# Substitutions at the interface between a nanobody and a DUF1491 protein

A lone tryptophan, set in a helix near the N terminus, distinguished a site otherwise rich in arginine and aspartate. The site belonged to the target, a DUF1491 domain-containing protein from Hyphomonadaceae. All structures and binding effects described here were predicted by computation, and none was measured.

Target sequence: MPTQIWVEALIRRAQLAGAAGFVVHAGDAARGDVVIKVADLSGGARVYVPRTGMDGCRRFAALDAQGVGPDEASADDYFNRARQRDADVWLVEIEDPQGRHFLTEPVEP

Starting nanobody: EVQLVESGGGLVQPGGSLRLSCAASGRTFSIRAMGWFRQAPGQEREFVALINLSSGITDYSDSAKGRFTISRDNAKNTVYLQMNSLKPEDTGVYFCAAAENFFSGFAYWGQGTQVTVSS

Predicted structure:
Amino acid sequence: MPTQIWVEALIRRAQLAGAAGFVVHAGDAARGDVVIKVADLSGGARVYVPRTGMDGCRRFAALDAQGVGPDEASADDYFNRARQRDADVWLVEIEDPQGRHFLTEPVEP
Amino acid sequence: EVQLVESGGGLVQPGGSLRLSCAASGRTFSIRAMGWFRQAPGQEREFVALINLSSGITDYSDSAKGRFTISRDNAKNTVYLQMNSLKPEDTGVYFCAAAENFFSGFAYWGQGTQVTVSS
């Protein structure tokens, strides 16, 4: 599955549930990596990044333990650093007062 | 088409070190991630380490953290796995793998190189 299609599906799932989704930075359409920010619209945010499971399956992890979040400013700083490290990265924002991420892959606690 | 060739496996005593190499050839511009898996006899293949070829960000299994380091050459055609403080449970065939992105899985695999840790 190309990265662009995966991103579009995520945003559509968020929109169908009454949340908002936006592409903050479009990366490489076929092969770009992804970073997902979920903003709660009350000044809080969490950032999710891909991880690889023991069986090679894709999953996501929140970066809370790494000091990214809970404030939106720290999440935005991470977005800026990620963009500087990788011009091909997709930066996606989900806005949901309940803080839902809408990822279908397993998410680590 | 991408081809992956591993090297550097061998026999080593517990506590020892080995360095594995994986050389990629063919349409290497299309790959975004390279990594290592291992398989012990009678076990399922398990993830060891991955490097994002665009960002240089690495990911490790719990068993590899602190002991193994994945790295790459400047041309992004060869990745290395430095394995330190080796234990008997690290014994297995180590496979190099490559992916075009993080969502389609690993499409390309090497033939594997044997690592044996035994006293």
């Amino acid at each position: 599955m190309p990265t662009q299609i995966w991103v579009e599906a995520l945003i559509r799932r968020a929109q169908l549930a009454g949340a908002a989704g936006f592409v903050v930075h479009a990366g490489d359409a076929a092969r770009g990596d992804v970073v997902i920010k979920v903003a709660d619209l009350s000044g809080g945010a969490r950032v999710y990044v891909p991880r690889t499971g023991m069986d090679g399956c894709r999953r996501f992890a929140a970066l809370d333990a790494q000091g990214v979040g809970p404030d939106e400013a720290s999440a935005d700083d991470y977005f800026n650093r990620a963009r500087q490290r990788d011009a091909d990265v997709w930066l996606v924002e989900i806005e949901d007062p309940q803080g839902r991420h809408f990822l279908t892959e397993p998410v680590e606690p | 088409e991408v081809q992956l060739v591993e090297s550097g496996g061998g026999l080593v005593q517990p506590g020892g070190s080995l360095r594995l190499s994986c050389a990629a050839s063919g349409r290497t511009f299309s790959i975004r991630a390279m990594g290592w898996f291992r398989q012990a006899p009678g076990q399922e293949r398990e993830f060891v380490a991955l490097i994002n070829l665009s960002s240089g960000i690495t990911d490790y299994s719990d068993s590899a953290k602190g002991r193994f380091t994945i790295s790459r050459d400047n041309a992004k055609n060869t990745v290395y796995l430095q394995m330190n403080s080796l234990k008997p449970e690290d014994t297995g065939v180590y496979f190099c793998a490559a992916a075009e992105n993080f969502f389609s899985g690993f499409a390309y695999w090497g033939q594997g190189t044997q690592v044996t840790v035994s006293s």

Numbering is sequential along each chain, and residues belong to the nanobody unless assigned to the target. In the starting model, CDR3 lay against the tryptophan, target Trp6, while CDR1 met target Arg31 and CDR2 reached target Asp33, Arg85 and Asp86. Each variant was compared with the parent sequence, the best design at that point.

## Asn52→Lys

Asn52 in CDR2, which hydrogen-bonded to target Asp33, was replaced by lysine. The substitution was predicted to be advantageous and entered the parent sequence. Lys52 lay against the aspartate and formed a salt bridge, so charge pairing probably explained the gain. Elsewhere, Ser104 acquired a backbone hydrogen bond to target Arg58, and Arg32 lost its salt bridge with target Asp88.

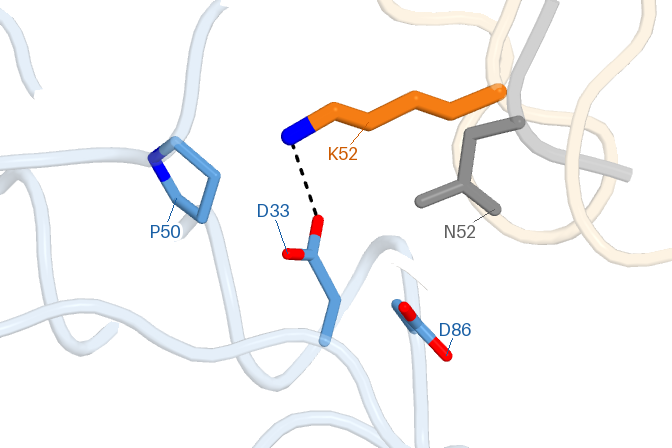
Asn52→Lys, with the old side chain in gray, the new one in orange, and target Asp33, Pro50 and Asp86 in blue. Throughout, dashed lines are the polar contacts of just the one model drawn; the text goes by what most predictions agree on, which may be fewer bonds.

## Ser104→Glu

Glutamate replaced Ser104 in CDR3, whose backbone bonded to target Arg58. This was predicted to be severely damaging, and the serine stayed. No reliable binding pose emerged, leaving no contacts to explain why glutamate fared poorly in this parent sequence.

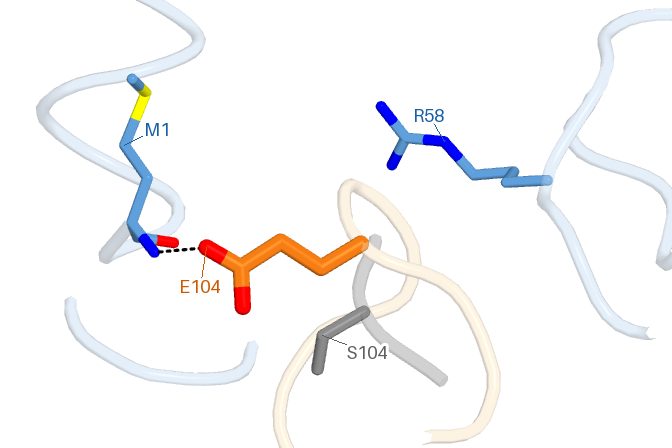
Ser104→Glu beside target Met1 and Arg58.

## Phe102→Leu and Phe103→Tyr

In CDR3, Phe102, resting on target Gly32 and Asp33, became leucine, while Phe103, against target Thr3, Trp6 and Val34, became tyrosine. The pair was predicted to be highly damaging, and the complex could not be modelled with confidence. Either the lost ring or the added hydroxyl could have disturbed the packing.

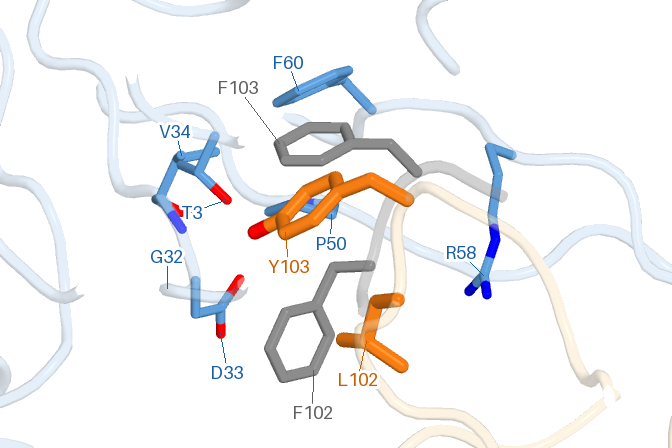
Phe102→Leu and Phe103→Tyr laid onto the earlier pose, with target Thr3, Gly32, Asp33 and Val34.

## Ser55→Asn

Ser55 in CDR2 made a backbone hydrogen bond to target Arg85. Changing it to asparagine was predicted to be severely damaging. The nanobody's placement became uncertain, perhaps because this part of the loop had little room for a larger side chain.

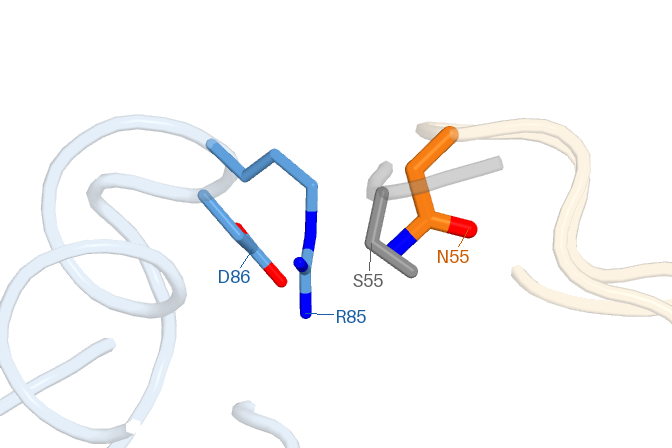
Ser55→Asn near target Arg85 and Asp86.

## Phe103→Val

Valine took the place of Phe103, which contacted target Thr3, Trp6 and Val34. The variant was predicted to be strongly damaging and gave no dependable pose. Although hydrophobic, a short branched side chain probably could not span the surface covered by the ring.

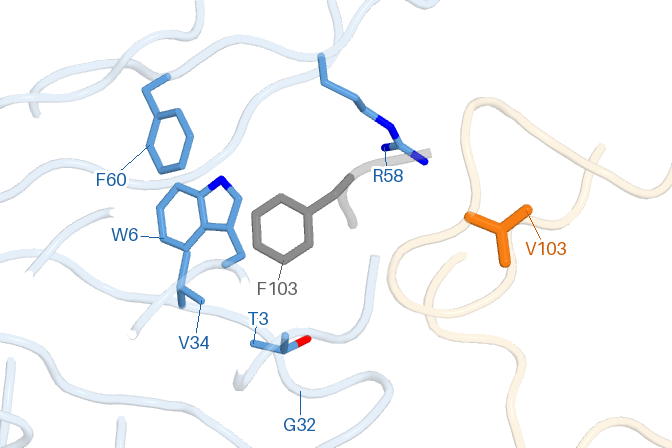
Phe103→Val laid onto the earlier pose, with target Thr3, Trp6 and Val34.

## Ser55→Asp

Ser55, with its backbone bond to target Arg85, was next changed to aspartate. This was predicted to be damaging. Asp55 kept the bond and leaned on the arginine, but brought a probably repulsive negative charge near target Asp86. Phe102 also shifted from target Gly32 and Asp33 to target Arg58, and a restored salt bridge between Arg32 and target Asp88 did not compensate.

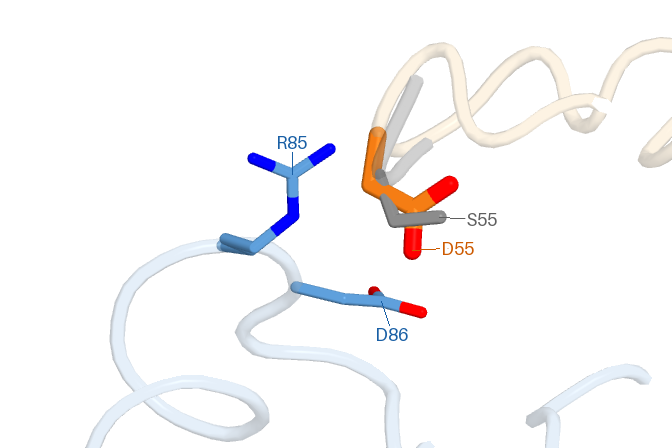
Ser55→Asp near target Arg85 and Asp86.

## Phe102→Val and Phe106→Leu

Valine replaced Phe102, which lay on target Gly32 and Asp33, and leucine replaced Phe106, which grazed target Thr52. Together they were predicted to be severely damaging. No credible complex formed in the model; removing both rings may have cost CDR3 its packing or its shape.

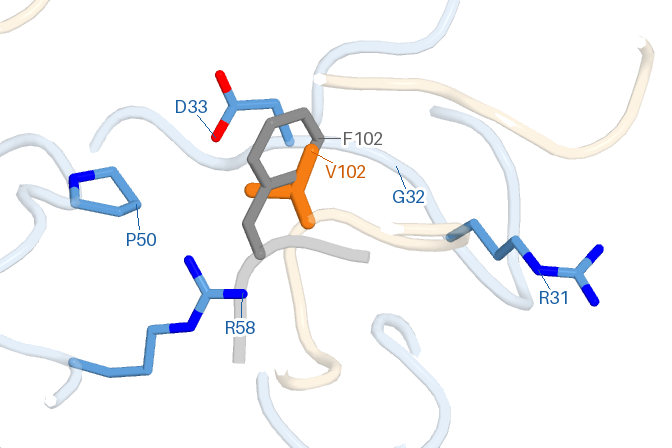
Phe102→Val laid onto the earlier pose, with target Gly32, Asp33, Pro50 and Arg58.

## Ser30→Arg

Ser30 in CDR1, only lightly in contact with target Arg31, became arginine. The substitution was predicted to be tolerated, with essentially no change, and was not carried forward. Arg30 lay along the target arginine and made a backbone hydrogen bond to it, gains plausibly cancelled by repulsion between the positive charges.

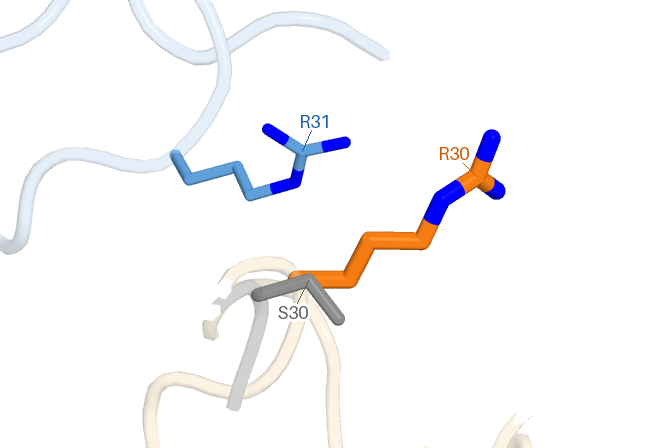
Ser30→Arg beside target Arg31.

## Lys52→Thr and Ile57→Val

In CDR2, threonine replaced Lys52, the salt-bridge partner of target Asp33, and valine replaced Ile57, which rested on target Arg85. The combination was predicted to be highly damaging and left the pose unresolved. Loss of the charge pair was a likely cause, though the shorter valine may have contributed.

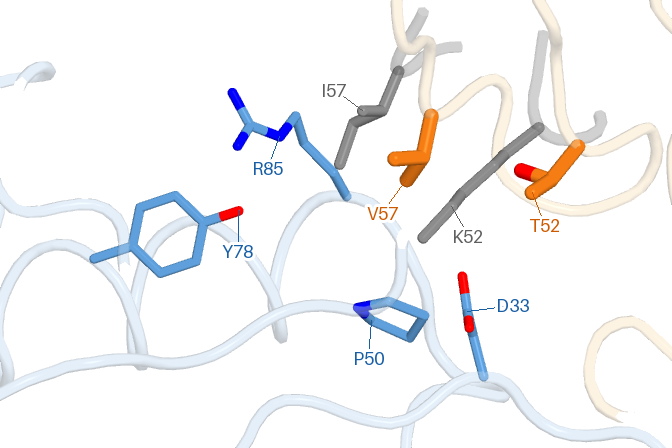
Lys52→Thr and Ile57→Val with target Asp33, Pro50, Tyr78 and Arg85.

## Ser30→Arg and Lys52→Thr

Ser30, at the fringe of target Arg31, became arginine, while Lys52, paired with target Asp33, became threonine. This variant was predicted to be severely damaging and could not be placed reliably. Because Arg30 alone had been tolerated, the result pointed to threonine, which lacks both the reach and the charge of lysine.

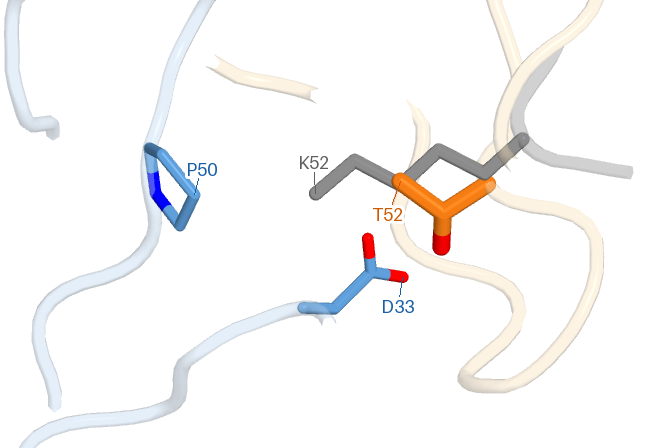
Lys52→Thr with target Asp33 and Pro50.

## Phe102→Gln and Ser104→Gln

Glutamine replaced both Phe102, against target Gly32 and Asp33, and Ser104, bonded through its backbone to target Arg58. The predicted effect was strongly damaging, with no settled pose. A flexible amide may have been a poor stand-in for the ring, but the two effects were not separated.

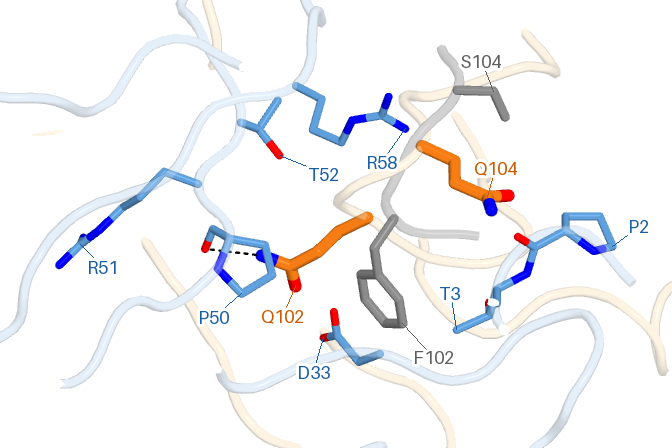
Phe102→Gln and Ser104→Gln with target Thr3, Asp33, Pro50 and Arg58.

## Leu50→Phe, Ser55→Arg and Phe103→Leu

Leu50 brushed target Thr52, Ser55 bonded to target Arg85, and Phe103 covered target Thr3, Trp6 and Val34. Changing them to phenylalanine, arginine and leucine, respectively, was predicted to be severely damaging. The model offered no trustworthy contacts, although earlier single substitutions made both positions 55 and 103 plausible causes.

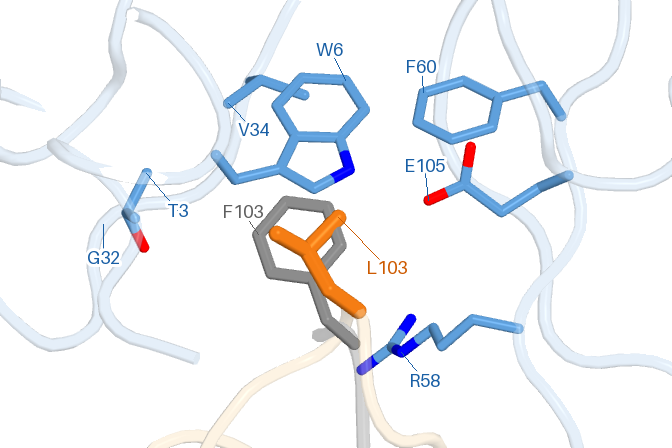
Phe103→Leu with target Thr3, Trp6, Val34 and Phe60.

## Ile57→Leu, Phe103→Asn and Gly105→Gln

Ile57, on target Arg85, became leucine; Phe103, on the patch around target Trp6, became asparagine; and Gly105, just reaching target Arg58, became glutamine. The set was predicted to be highly damaging and yielded no convincing pose. Losing the ring may have been enough, though replacing glycine could also have strained CDR3.

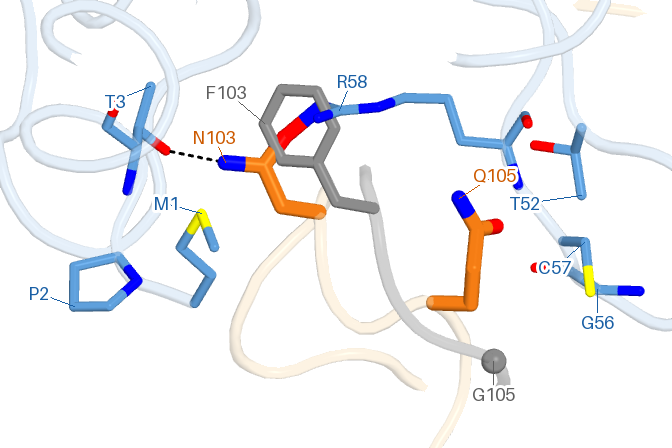
Phe103→Asn and Gly105→Gln with target Met1, Thr3, Gly56 and Arg58.

## Ile57→Trp, Glu100→Gln and Asn101→Glu

Tryptophan replaced Ile57 at target Arg85. Glutamine replaced Glu100, which held target Arg31 by a salt bridge and a backbone hydrogen bond, and glutamate replaced Asn101, which contacted target Arg31 and Arg58. The variant was predicted to be severely damaging. Without a reliable pose, the effects of added bulk and relocated charge could not be distinguished.

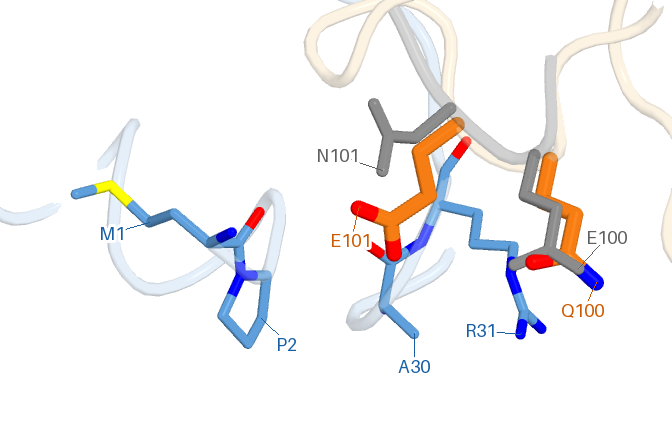
Glu100→Gln and Asn101→Glu laid onto the earlier pose, with target Met1, Pro2, Ala30 and Arg31.

## Ile31→Leu and Arg32→Gln

In CDR1, Ile31, which had no consistent target contact, became leucine, and Arg32, pressed against the like-charged target Arg31, became glutamine. The pair was predicted to be advantageous, and both joined the parent sequence.

Leu31 only skimmed target Arg31, whereas Gln32 lay against it and hydrogen-bonded to its backbone. Relief of repulsion was a plausible reason, although neither substitution was tested alone. Ser54 gained a hydrogen bond to target Asp88 and Asn101 one to the backbone of target Ala30, while Phe102 exchanged target Gly32 and Asp33 for target Arg51.

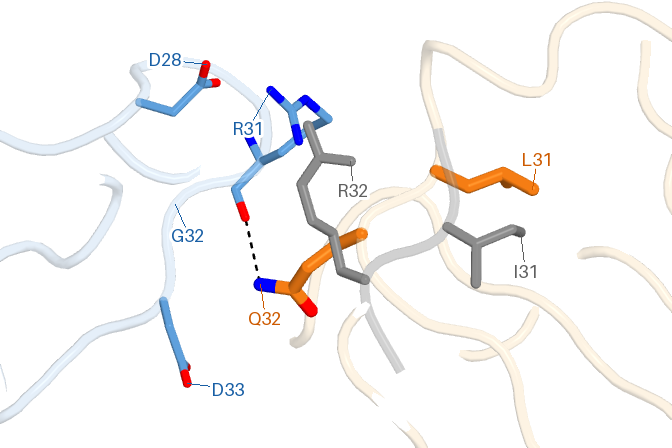
Ile31→Leu and Arg32→Gln with target Asp28, Arg31, Gly32 and Asp33.

## Phe102→Leu

Phe102 now sat among target Pro50, Arg51, Arg58, Arg59 and Phe60. Its replacement by leucine was predicted to be damaging. Leu102 kept only a faint contact with target Arg58, and neighbouring Phe103 lost its contact with target Thr3 and its backbone bond to target Arg58. New CDR2 contacts did not make up the loss, suggesting that the ring both filled this surface and steadied CDR3.

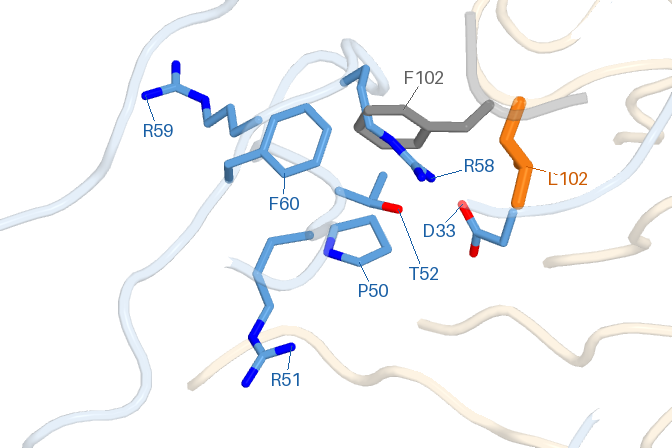
Phe102→Leu with target Pro50, Arg51, Arg58, Arg59 and Phe60.

## Ala33→Arg

The nanobody's Ala33, a CDR1 residue without a lasting target contact, became arginine. This was predicted to be advantageous and was carried forward. Arg33 formed a salt bridge with target Asp33, probably because it supplied the length and charge that alanine lacked. Lys52 lost its packing against that aspartate but kept its salt bridge, and Gln32 lost its hydrogen bond to target Arg31.

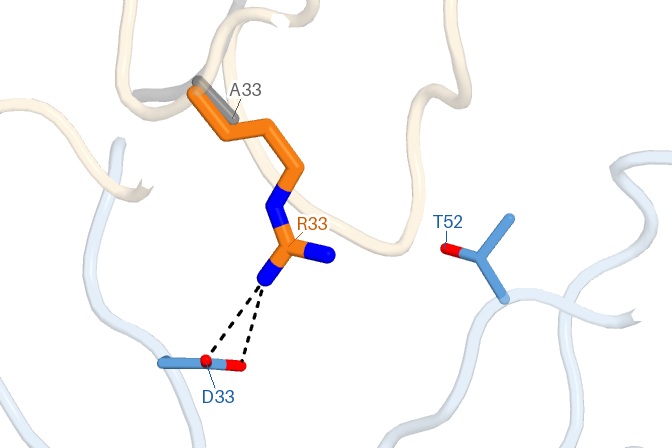
Ala33→Arg with target Asp33 and Thr52.

## Ile57→Gln, Glu100→Val and Ser104→Glu

Ile57, on target Arg85, became glutamine; Glu100, by now only grazing target Ala30 and Arg31, became valine; and Ser104, hydrogen-bonded to the backbone of target Met1, became glutamate. The combination was predicted to be advantageous and became the parent sequence.

Each new residue kept its predecessor's contacts, and Glu104 also lay against target Met1. Ser54 gained a hydrogen bond to target Asp86, and Asp59 a salt bridge with target Arg51. No single substitution could be credited. Since Glu104 had earlier been severely damaging, its effect apparently depended on context, perhaps the altered CDR3 contacts or the removal of the charge at position 100.

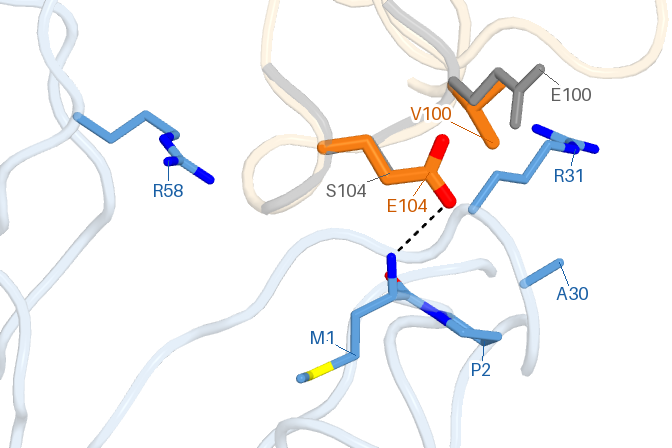
Glu100→Val and Ser104→Glu with target Met1, Ala30, Arg31 and Arg58.

## Val100→Leu and Glu104→Lys

Leucine replaced Val100, at the edge of target Ala30 and Arg31, and lysine replaced Glu104 at target Met1. The pair was predicted to be severely damaging, with no dependable pose. A positive charge may have been unwelcome near the target's N terminus and its Arg58, although the larger leucine could also have interfered.

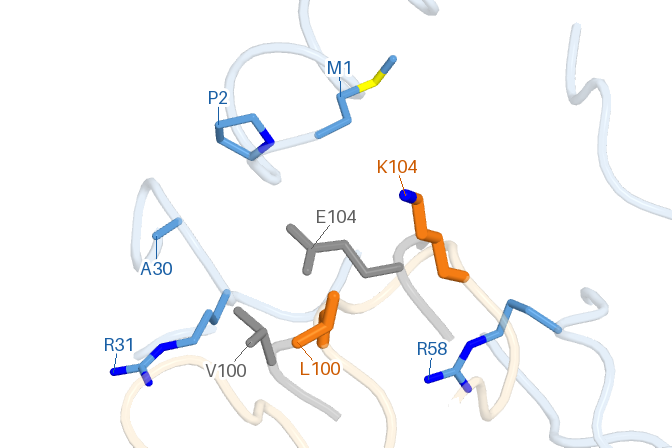
Val100→Leu and Glu104→Lys with target Met1, Ala30, Arg31 and Arg58.

## The retained substitutions

The best design carried Ile31→Leu, Arg32→Gln, Ala33→Arg, Asn52→Lys, Ile57→Gln, Glu100→Val and Ser104→Glu. It was predicted to be far better than the starting nanobody, and its interface was modelled with confidence.

Final sequence: EVQLVESGGGLVQPGGSLRLSCAASGRTFSLQRMGWFRQAPGQEREFVALIKLSSGQTDYSDSAKGRFTISRDNAKNTVYLQMNSLKPEDTGVYFCAAAVNFFEGFAYWGQGTQVTVSS

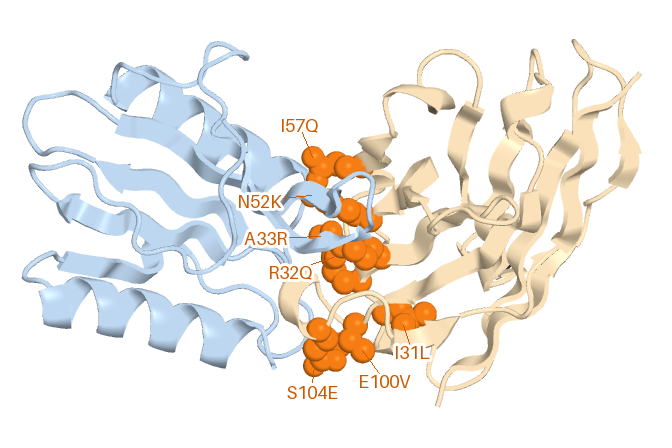
The final complex, with the target in pale blue, the nanobody in pale orange, and side chains that differ from the start as orange spheres.

The predictions favored long, positive side chains at positions 33 and 52, both paired with target Asp33. They also favored two phenylalanines in CDR3, with Phe102 against target Pro50 and Arg58 to Phe60, and Phe103 against target Thr3, Trp6 and Val34. Every variant that altered either ring fared worse. Framework Phe37 and Phe47 covered target Thr52, Met54 and Gly56, but were never varied.

Around this core, the models preferred a small serine at position 55 and, in combination with Leu31, a neutral glutamine at position 32. Gln57, Val100 and Glu104 were favored only as a set. The changes to avoid, on these predictions, were shortening Lys52 to threonine, giving up either phenylalanine at 102 or 103, adding bulk or negative charge at 55 beside target Asp86, and possibly placing a positive charge at 104.